# Mutating a minibinder against a RelE/StbE family toxin

The target is a bacterial addiction module toxin of the RelE/StbE family.

Target sequence: MRVFKNSWFQRFAKKEGITDEVLLEAVTRAEQGLIDADLGGGVIKQRIAKQGKGKSSGYRSIIIFKKGDKAFFVFGFPKNQRQNISEEELAAFKKLAKEVFKLSDELIVAAIANGTWIEVSIDE

Starting binder sequence: QESALELAQRVKRETKNPEAREYLQEIIDILQNESISPMRKYVQVMGYVQELMDKVGMFPRAIEILSRVRKAAEAARAARGEGGEGEEEEQ

In silico complex, binder last:
Amino acid sequence: MRVFKNSWFQRFAKKEGITDEVLLEAVTRAEQGLIDADLGGGVIKQRIAKQGKGKSSGYRSIIIFKKGDKAFFVFGFPKNQRQNISEEELAAFKKLAKEVFKLSDELIVAAIANGTWIEVSIDE
Amino acid sequence: QESALELAQRVKRETKNPEAREYLQEIIDILQNESISPMRKYVQVMGYVQELMDKVGMFPRAIEILSRVRKAAEAARAARGEGGEGEEEEQ
Repeated sequence: MRVFKNSWFQRFAKKEGITDEVLLEAVTRAEQGLIDADLGGGVIKQRIAKQGKGKSSGYRSIIIFKKGDKAFFVFGFPKNQRQNISEEELAAFKKLAKEVFKLSDELIVAAIANGTWIEVSIDE
Repeated sequence: QESALELAQRVKRETKNPEAREYLQEIIDILQNESISPMRKYVQVMGYVQELMDKVGMFPRAIEILSRVRKAAEAARAARGEGGEGEEEEQ
């Protein structure tokens, strides 16, 4: 499984204290069928709890484009700033996902080189 | 159908939000730059489309621009690759 972040998401994850390890775990759970919301078209939403005293202390919703052996983290929002994405926003995400899923390996290499995508990897 | 550049220019003219117009201008500048290959244009425009959608809000017309940039890049690749192999059989 190859995992990527767009540059906006990298900044969001840093601001929210979401590590690459947490992102990889969210993808692993999705691979196992543990998906908080399957929005169709390869667009899924996962929740990442804030470190704290309980589930109700807060979480962030993360939008992932997942198909085949690739997952792309593209957007996120904390619960206290946003309730959910609209139907119009979901339609736009599905259209963008179609474009992203057409990226060849050659184009992915180019996208990493120019910072459009950041590949998530954890060396052990 | 109008080109990716023509569409980007028209969308910018129809857009009032100043931040959105800045992202659209970056896209226009990329599309006008003859030093950037069609594949590199597609990748760079994708980055700005993602920023526009995430920072300014959902902007479906930017996705249409991106799709036309992709199609132009694929056409350029096909013209070069097809010249080398001709018609390959696909099942």

Every structure and every change in binding described here is predicted rather than measured.

## Q1H

The binder mutation Q1H ranks better than the start and becomes the working design. Neither glutamine nor histidine at this N-terminal loop position stays in touch with the target. Elsewhere, binder Gln44 settles against target Asn114, while binder Glu51 loses its hydrogen bond to target Ser7. These distant changes don't explain the gain.

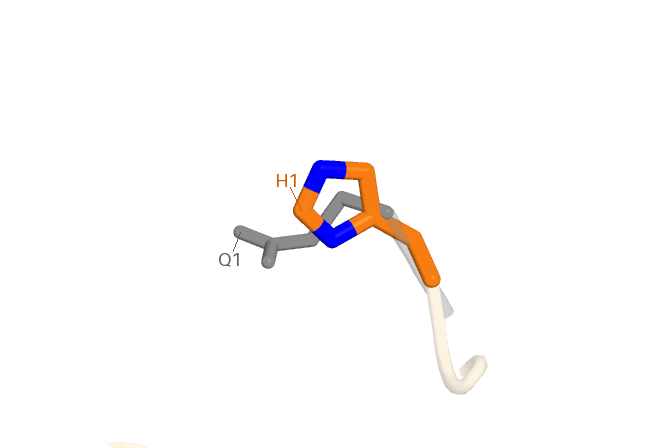
Q1H, with the old side chain in gray and the new one in orange; target residues, blue in the close-ups, are too distant to appear here. Each close-up shows one of several predicted models, with close polar atoms joined by dashes; a bond that most other predictions lack is treated as absent in the text.

## L66Y

L66Y ranks far worse than the working design. Leu66, on the binder's helix 4, rests against target Glu99, and with tyrosine there the binder can't be placed reliably on the target. The larger, stiffer ring may not fit a space that suits leucine.

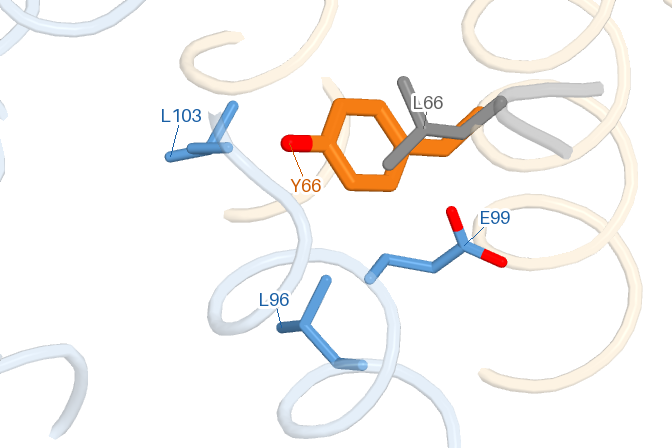
L66Y beside target Leu96, Glu99 and Leu103.

## F59V/I63V/R77K

F59V/I63V/R77K, all on helix 4, gives a much poorer predicted binder. Binder Phe59 lies against target Glu89, Ala92 and Phe93, and the shorter valine no longer reaches Phe93. Binder Val63 keeps isoleucine's contacts with target Lys95 and Leu96 and adds Ala92, while position 77 has no lasting contact before or after. Losing the ring-to-ring contact is a plausible cause, though the mutations aren't tested separately.

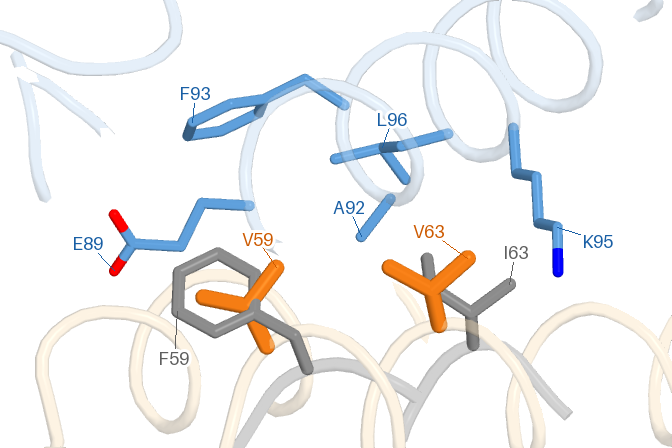
F59V and I63V with target Glu89, Ala92, Phe93, Lys95 and Leu96.

## Q44F/E51D/L66E

With Q44F/E51D/L66E, the design ranks far worse and yields no dependable model of the complex. In the working design, helix 3 puts Gln44 against target Asn114 and Glu51 in a salt bridge with target Arg11. The shorter aspartate might strain that bridge, and a glutamate replacing binder Leu66 could repel target Glu99. Any of the three mutations may contribute.

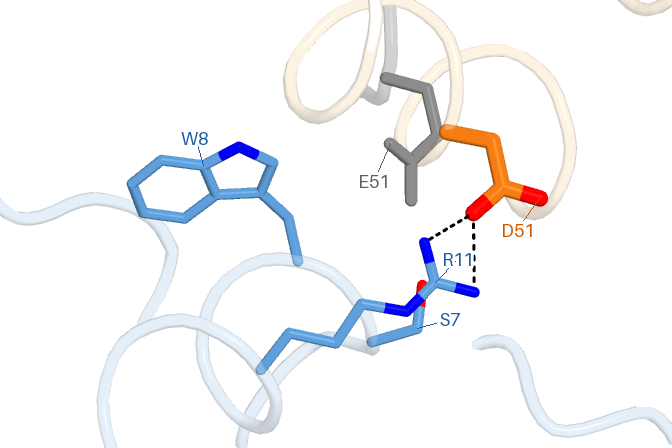
E51D near target Ser7, Trp8 and Arg11.

## D54Q

D54Q probably ranks worse, so the aspartate stays. On helix 3, binder Asp54 hydrogen-bonds to target Asn6 and sits against target Trp8 and Phe75. Glutamine keeps the aromatic neighbors but gives up the hydrogen bond along with the charge. It isn't clear that either loss accounts for this uncertain drop.

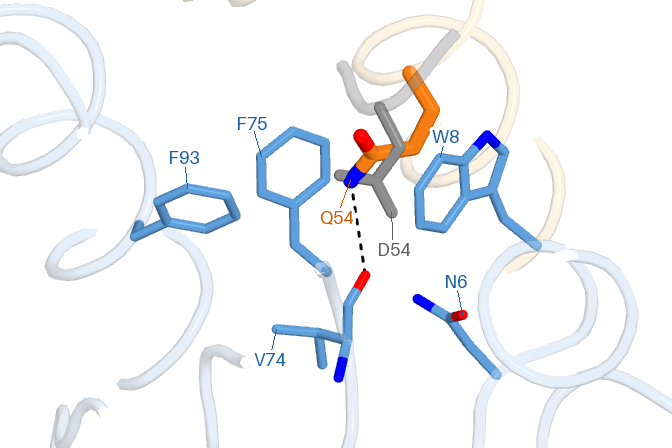
D54Q among target Asn6, Trp8, Val74, Phe75 and Phe93.

## S67I

S67I makes a better predicted binder and joins Q1H in the working design. Serine at this helix 4 position only grazes target Glu99, whereas isoleucine sits snugly against it. Glutamate has a nonpolar stem beneath its charged tip, and covering that stem may be the benefit. Binder Met53 also shifts from target Ala92 and Leu96 to Trp8 and Phe75, and binder Asp54 gains a hydrogen bond to target Trp8.

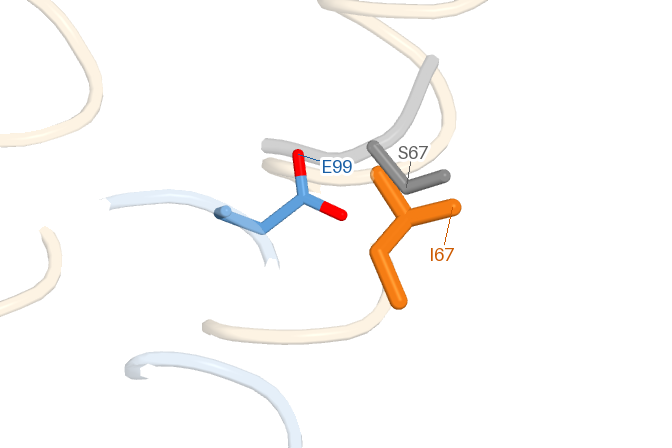
S67I next to target Glu99.

## V43N/Q50V/M53V

The helix 3 mutant V43N/Q50V/M53V ranks far worse, and its position on the target is unresolved. Binder Val43 normally meets target Leu107 and Ala111, a greasy patch that seems a poor home for asparagine. Valine can't reproduce the side-chain hydrogen bond from binder Gln50 to target Asn6. It also lacks the reach of binder Met53, which touches target Trp8, Phe75 and Phe93. Each is a possible cost.

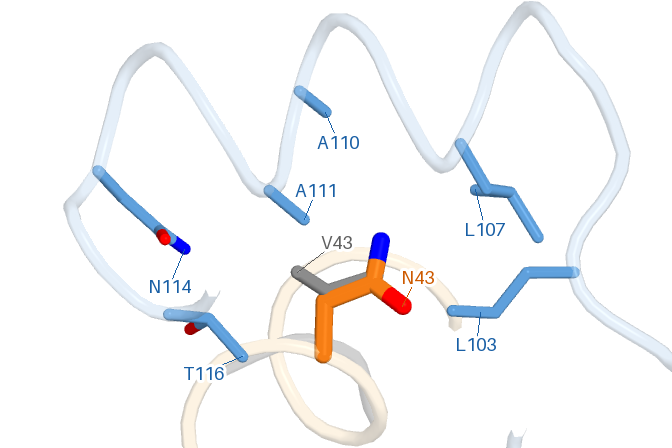
V43N, overlaid on the earlier design's pose, near target Leu107, Ala110, Ala111 and Thr116.

## L7Y

L7Y leaves the ranking about where it was, and the working design is unchanged. The position is on helix 1, where neither leucine nor tyrosine makes consistent contact with the target.

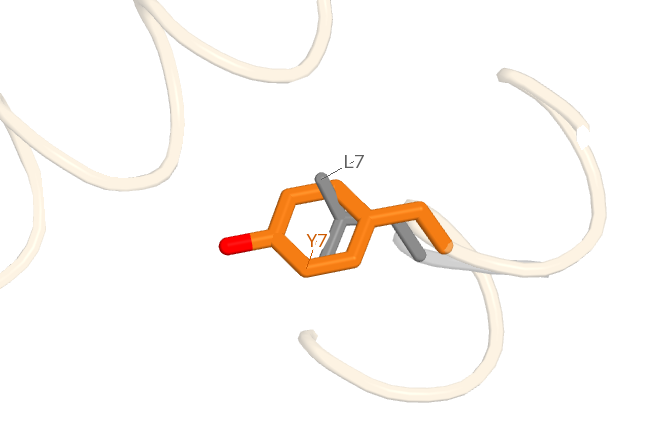
L7Y, with no target residue near enough to show.

## Y42V/D54G/I67A

Y42V/D54G/I67A is a far poorer predicted binder. On helix 3, binder Tyr42 hydrogen-bonds to the side chain and backbone of target Glu99 and leans on target Leu103, and valine does none of this. Binder Gly54 hardly reaches target Trp8, and binder Ala67 only brushes target Glu99. Glycine may also loosen the helix. With three side chains shrinking at once, the loss can't be assigned to any one.

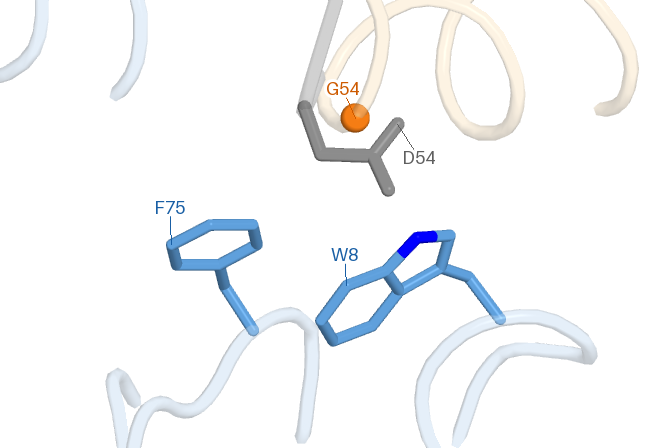
D54G facing target Trp8 and Phe75.

## R70Y

On its own, R70Y ranks far worse. Arg70, on the binder's helix 4, forms a salt bridge with target Glu99 and lies alongside target Lys102 despite their like charges. The uncharged tyrosine instead meets target Leu96 and Val100. The whole binder shifts, parting its Tyr42 from target Glu99 and its Val43 from target Leu107. This suggests that arginine helps hold the binder in register.

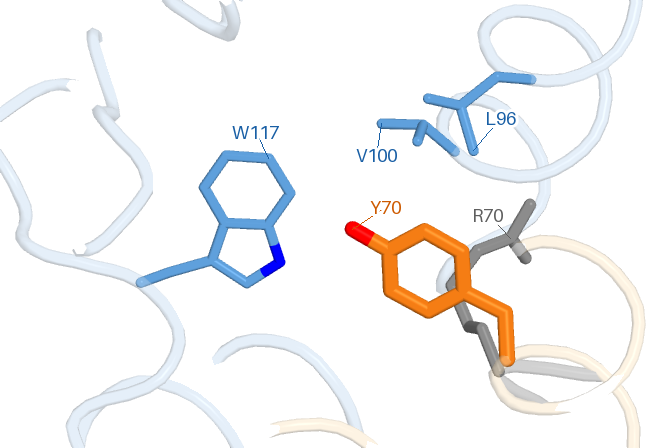
R70Y with target Leu96, Val100 and Trp117, the old binder overlaid on the new pose.

## D54F

D54F ranks about level with the working design and isn't kept. Where aspartate touches and hydrogen-bonds to target Trp8, phenylalanine spreads across target Trp8, Val74, Phe75, Phe93 and Leu96, with a backbone hydrogen bond to Trp8. Meanwhile, binder Met53 leaves target Trp8 and Phe75 for Ala92 and Leu96. The ring suits this hydrophobic patch, but it may largely take over surface that methionine already covered.

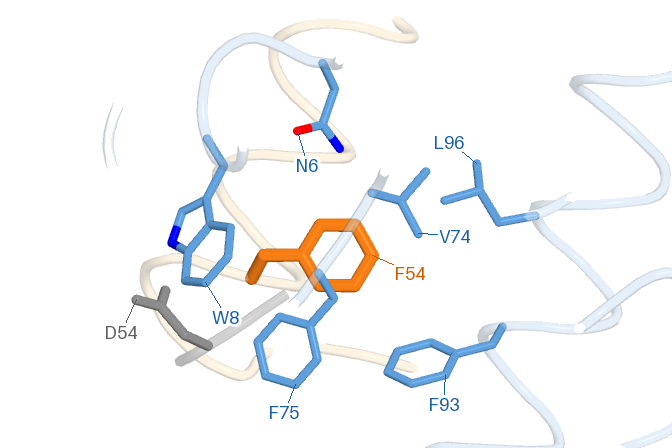
D54F among target Trp8, Val74, Phe75, Phe93 and Leu96.

## I36L/V43I/F59Y

I36L/V43I/F59Y makes little difference to predicted binding and is set aside. Loop position 36 remains off the interface. Binder Ile43 preserves valine's contacts with target Leu107 and Ala111 and its backbone hydrogen bond to target Thr116. Binder Tyr59 still meets target Ala92 and Phe93, trading Leu96 for Glu89. These conservative swaps appear to retain the shapes that matter.

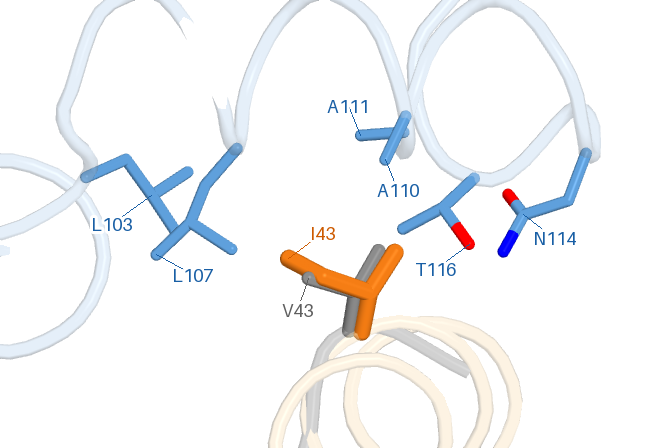
V43I beside target Leu107, Ala110, Ala111 and Thr116.

## V43P/I67A/R70K

Combining V43P/I67A/R70K produces a much poorer predicted binder with no trustworthy placement on the target. Proline may distort helix 3 where the binder's backbone hydrogen-bonds to target Thr116. Alanine removes most of the side chain that binder Ile67 lays on target Glu99. Lysine keeps the charge of binder Arg70 but lacks its broad, flat tip. Their separate effects are unknown.

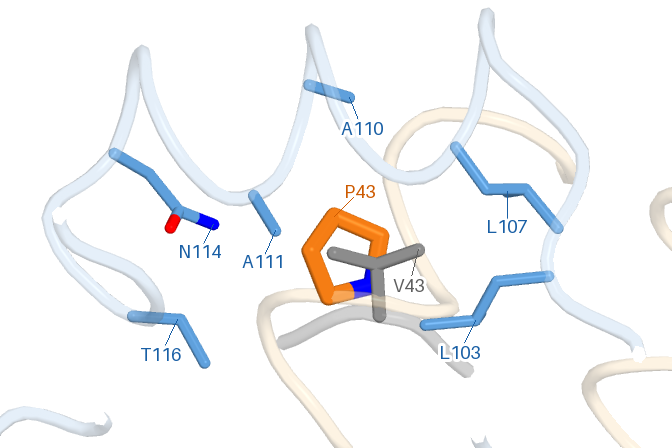
V43P with target Leu103, Leu107, Ala111 and Thr116.

## L7Y/S37K/D54A

L7Y/S37K/D54A ranks better, and all three mutations enter the working design. Binder positions 7, on helix 1, and 37, in a loop, have no lasting target contact before or after. Binder Ala54 drops aspartate's hydrogen bond to target Trp8 but nestles against both Trp8 and Phe75. Binder Met53 moves over to target Ala92 and Leu96, and binder Arg40 picks up target Ala110.

A small, uncharged residue that favors helices plausibly suits this aromatic patch, and L7Y alone changed little. Still, nothing separates D54A from S37K or from a combined effect.

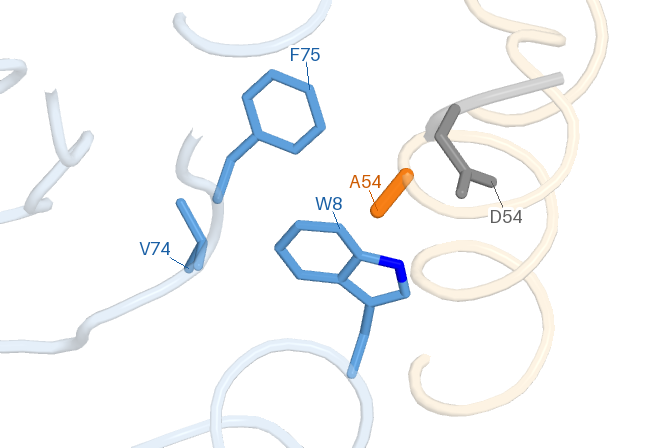
D54A next to target Trp8, Val74 and Phe75.

## Q50M/V56P/F59Y

Q50M/V56P/F59Y ranks worse than the new working design. Binder Met50 keeps glutamine's neighbors, target Asn6, Leu96 and Trp117, but loses the hydrogen bond to Asn6. Binder Tyr59 touches target Glu88, Glu89 and Ala92 and misses Phe93. Position 56 doesn't engage the target, though proline there could disturb helix 3. The cost may be shared among them.

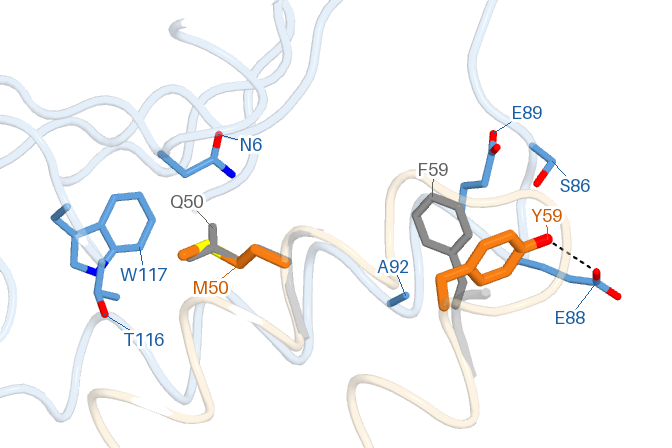
Q50M and F59Y with target Asn6, Glu88, Glu89, Ala92 and Trp117.

## E90F

After E90F, the ranking is essentially unchanged, so the glutamate stays. This residue is in the binder's C-terminal tail, where neither the acid nor the aromatic ring finds a regular partner on the target.

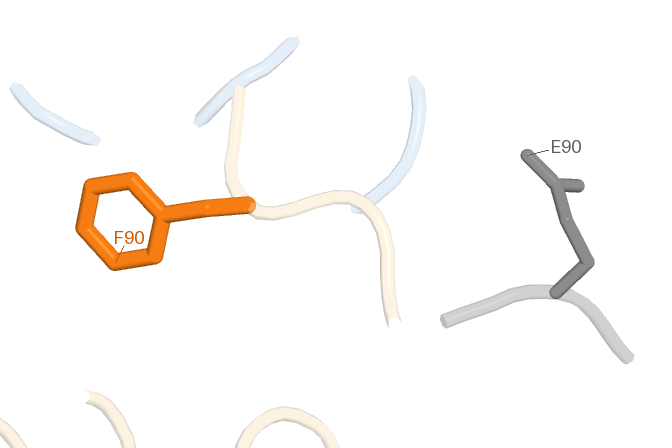
E90F, with the old binder overlaid on the new pose and no target residue close enough to show.

## Y42V

Y42V by itself ranks about the same and isn't carried forward. Valine forfeits tyrosine's hydrogen bonds to target Glu99 and makes no stable contact of its own. Binder Arg40 gains a salt bridge with target Glu106, which may compensate. The earlier fall with Y42V/D54G/I67A may therefore owe more to the other mutations or to their combination, although the working design has changed since.

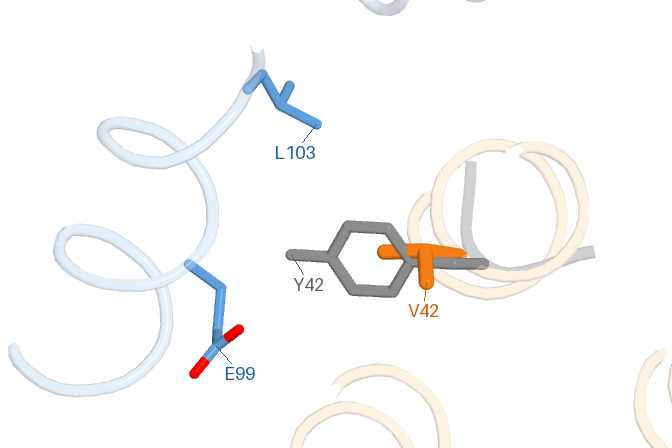
Y42V near target Glu99 and Leu103.

## V43L/F59Y/I63Q

The V43L/F59Y/I63Q mutant ranks far worse. Binder Leu43 keeps the backbone hydrogen bond to target Thr116 but exchanges target Leu107 for Ala110. Binder Tyr59 loses phenylalanine's hold on target Glu89, Ala92 and Phe93, although binder Met58 moves in on Glu89 and Phe93. Binder Gln63 gains a hydrogen bond to the backbone of target Ala92 but loses isoleucine's contact with target Leu96. Together, the mutations seem to give up more hydrophobic packing than the new contacts repay.

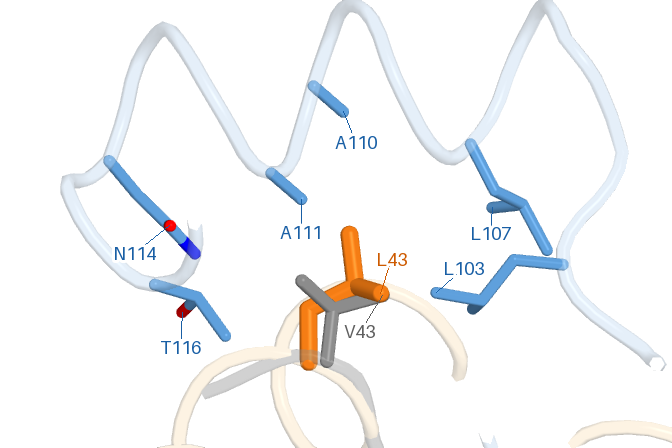
V43L among target Leu107, Ala110, Ala111 and Thr116.

## K55L

K55L is a poorer predicted binder. On helix 3, binder Lys55 lies against target Trp8, and leucine doesn't maintain that contact. Lysine's long, flexible chain and positive tip can both pair well with a tryptophan ring, which may be why a shorter, branched hydrophobe is no substitute.

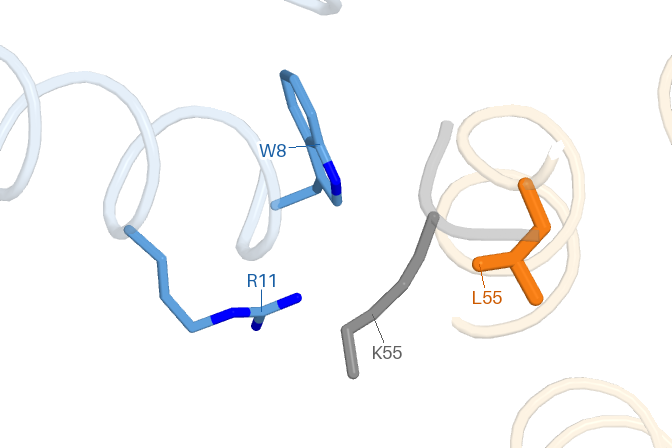
K55L beside target Trp8 and Arg11.

## Q1H/L7Y/S37K/D54A/S67I

The best design overall carries Q1H/L7Y/S37K/D54A/S67I. It ranks far better than the start, and its interface is predicted with confidence.

Final binder sequence: HESALEYAQRVKRETKNPEAREYLQEIIDILQNESIKPMRKYVQVMGYVQELMAKVGMFPRAIEILIRVRKAAEAARAARGEGGEGEEEEQ

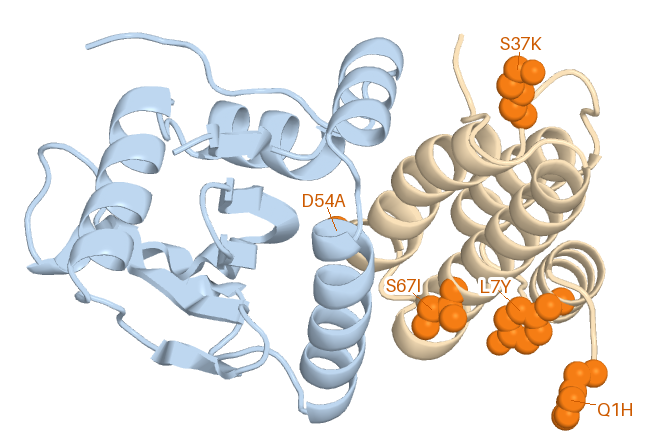
The final complex, with the target in pale blue, the binder in pale orange and side chains that differ from the start as orange spheres.

## What this target wants from a binder

The predictions favor a largely hydrophobic face on helices 3 and 4, supported by well-placed polar groups. On helix 3, binder Met39 and Val43 cover target Leu107, binder Met46 reaches target Val100, Leu103 and Trp117, and binder Met53 meets target Ala92, Phe93 and Leu96. Position 43 appears to suit valine or isoleucine; asparagine, proline and leucine occur only in combinations that rank far worse. Binder Gln50 supplies a hydrogen bond to target Asn6, and binder Glu51 a salt bridge to target Arg11.

Around target Trp8, the predictions favor lysine over leucine at binder position 55. Alanine at 54 is part of the best design, while the extra contacts of phenylalanine bring no gain over aspartate.

On helix 4, the favored pattern is an aromatic ring at 59 that reaches target Phe93, and a branched hydrophobe at 63 against target Leu96. Target Glu99 is best surrounded by binder Leu66, Ile67 and Arg70, which offer nonpolar packing and an opposite charge. Single mutations support each of these last three choices.

The predictions argue most directly against tyrosine at binder positions 66 and 70. Less directly, they caution against proline or glycine in helix 3, an acid facing target Glu99, and trimming several interface side chains at once.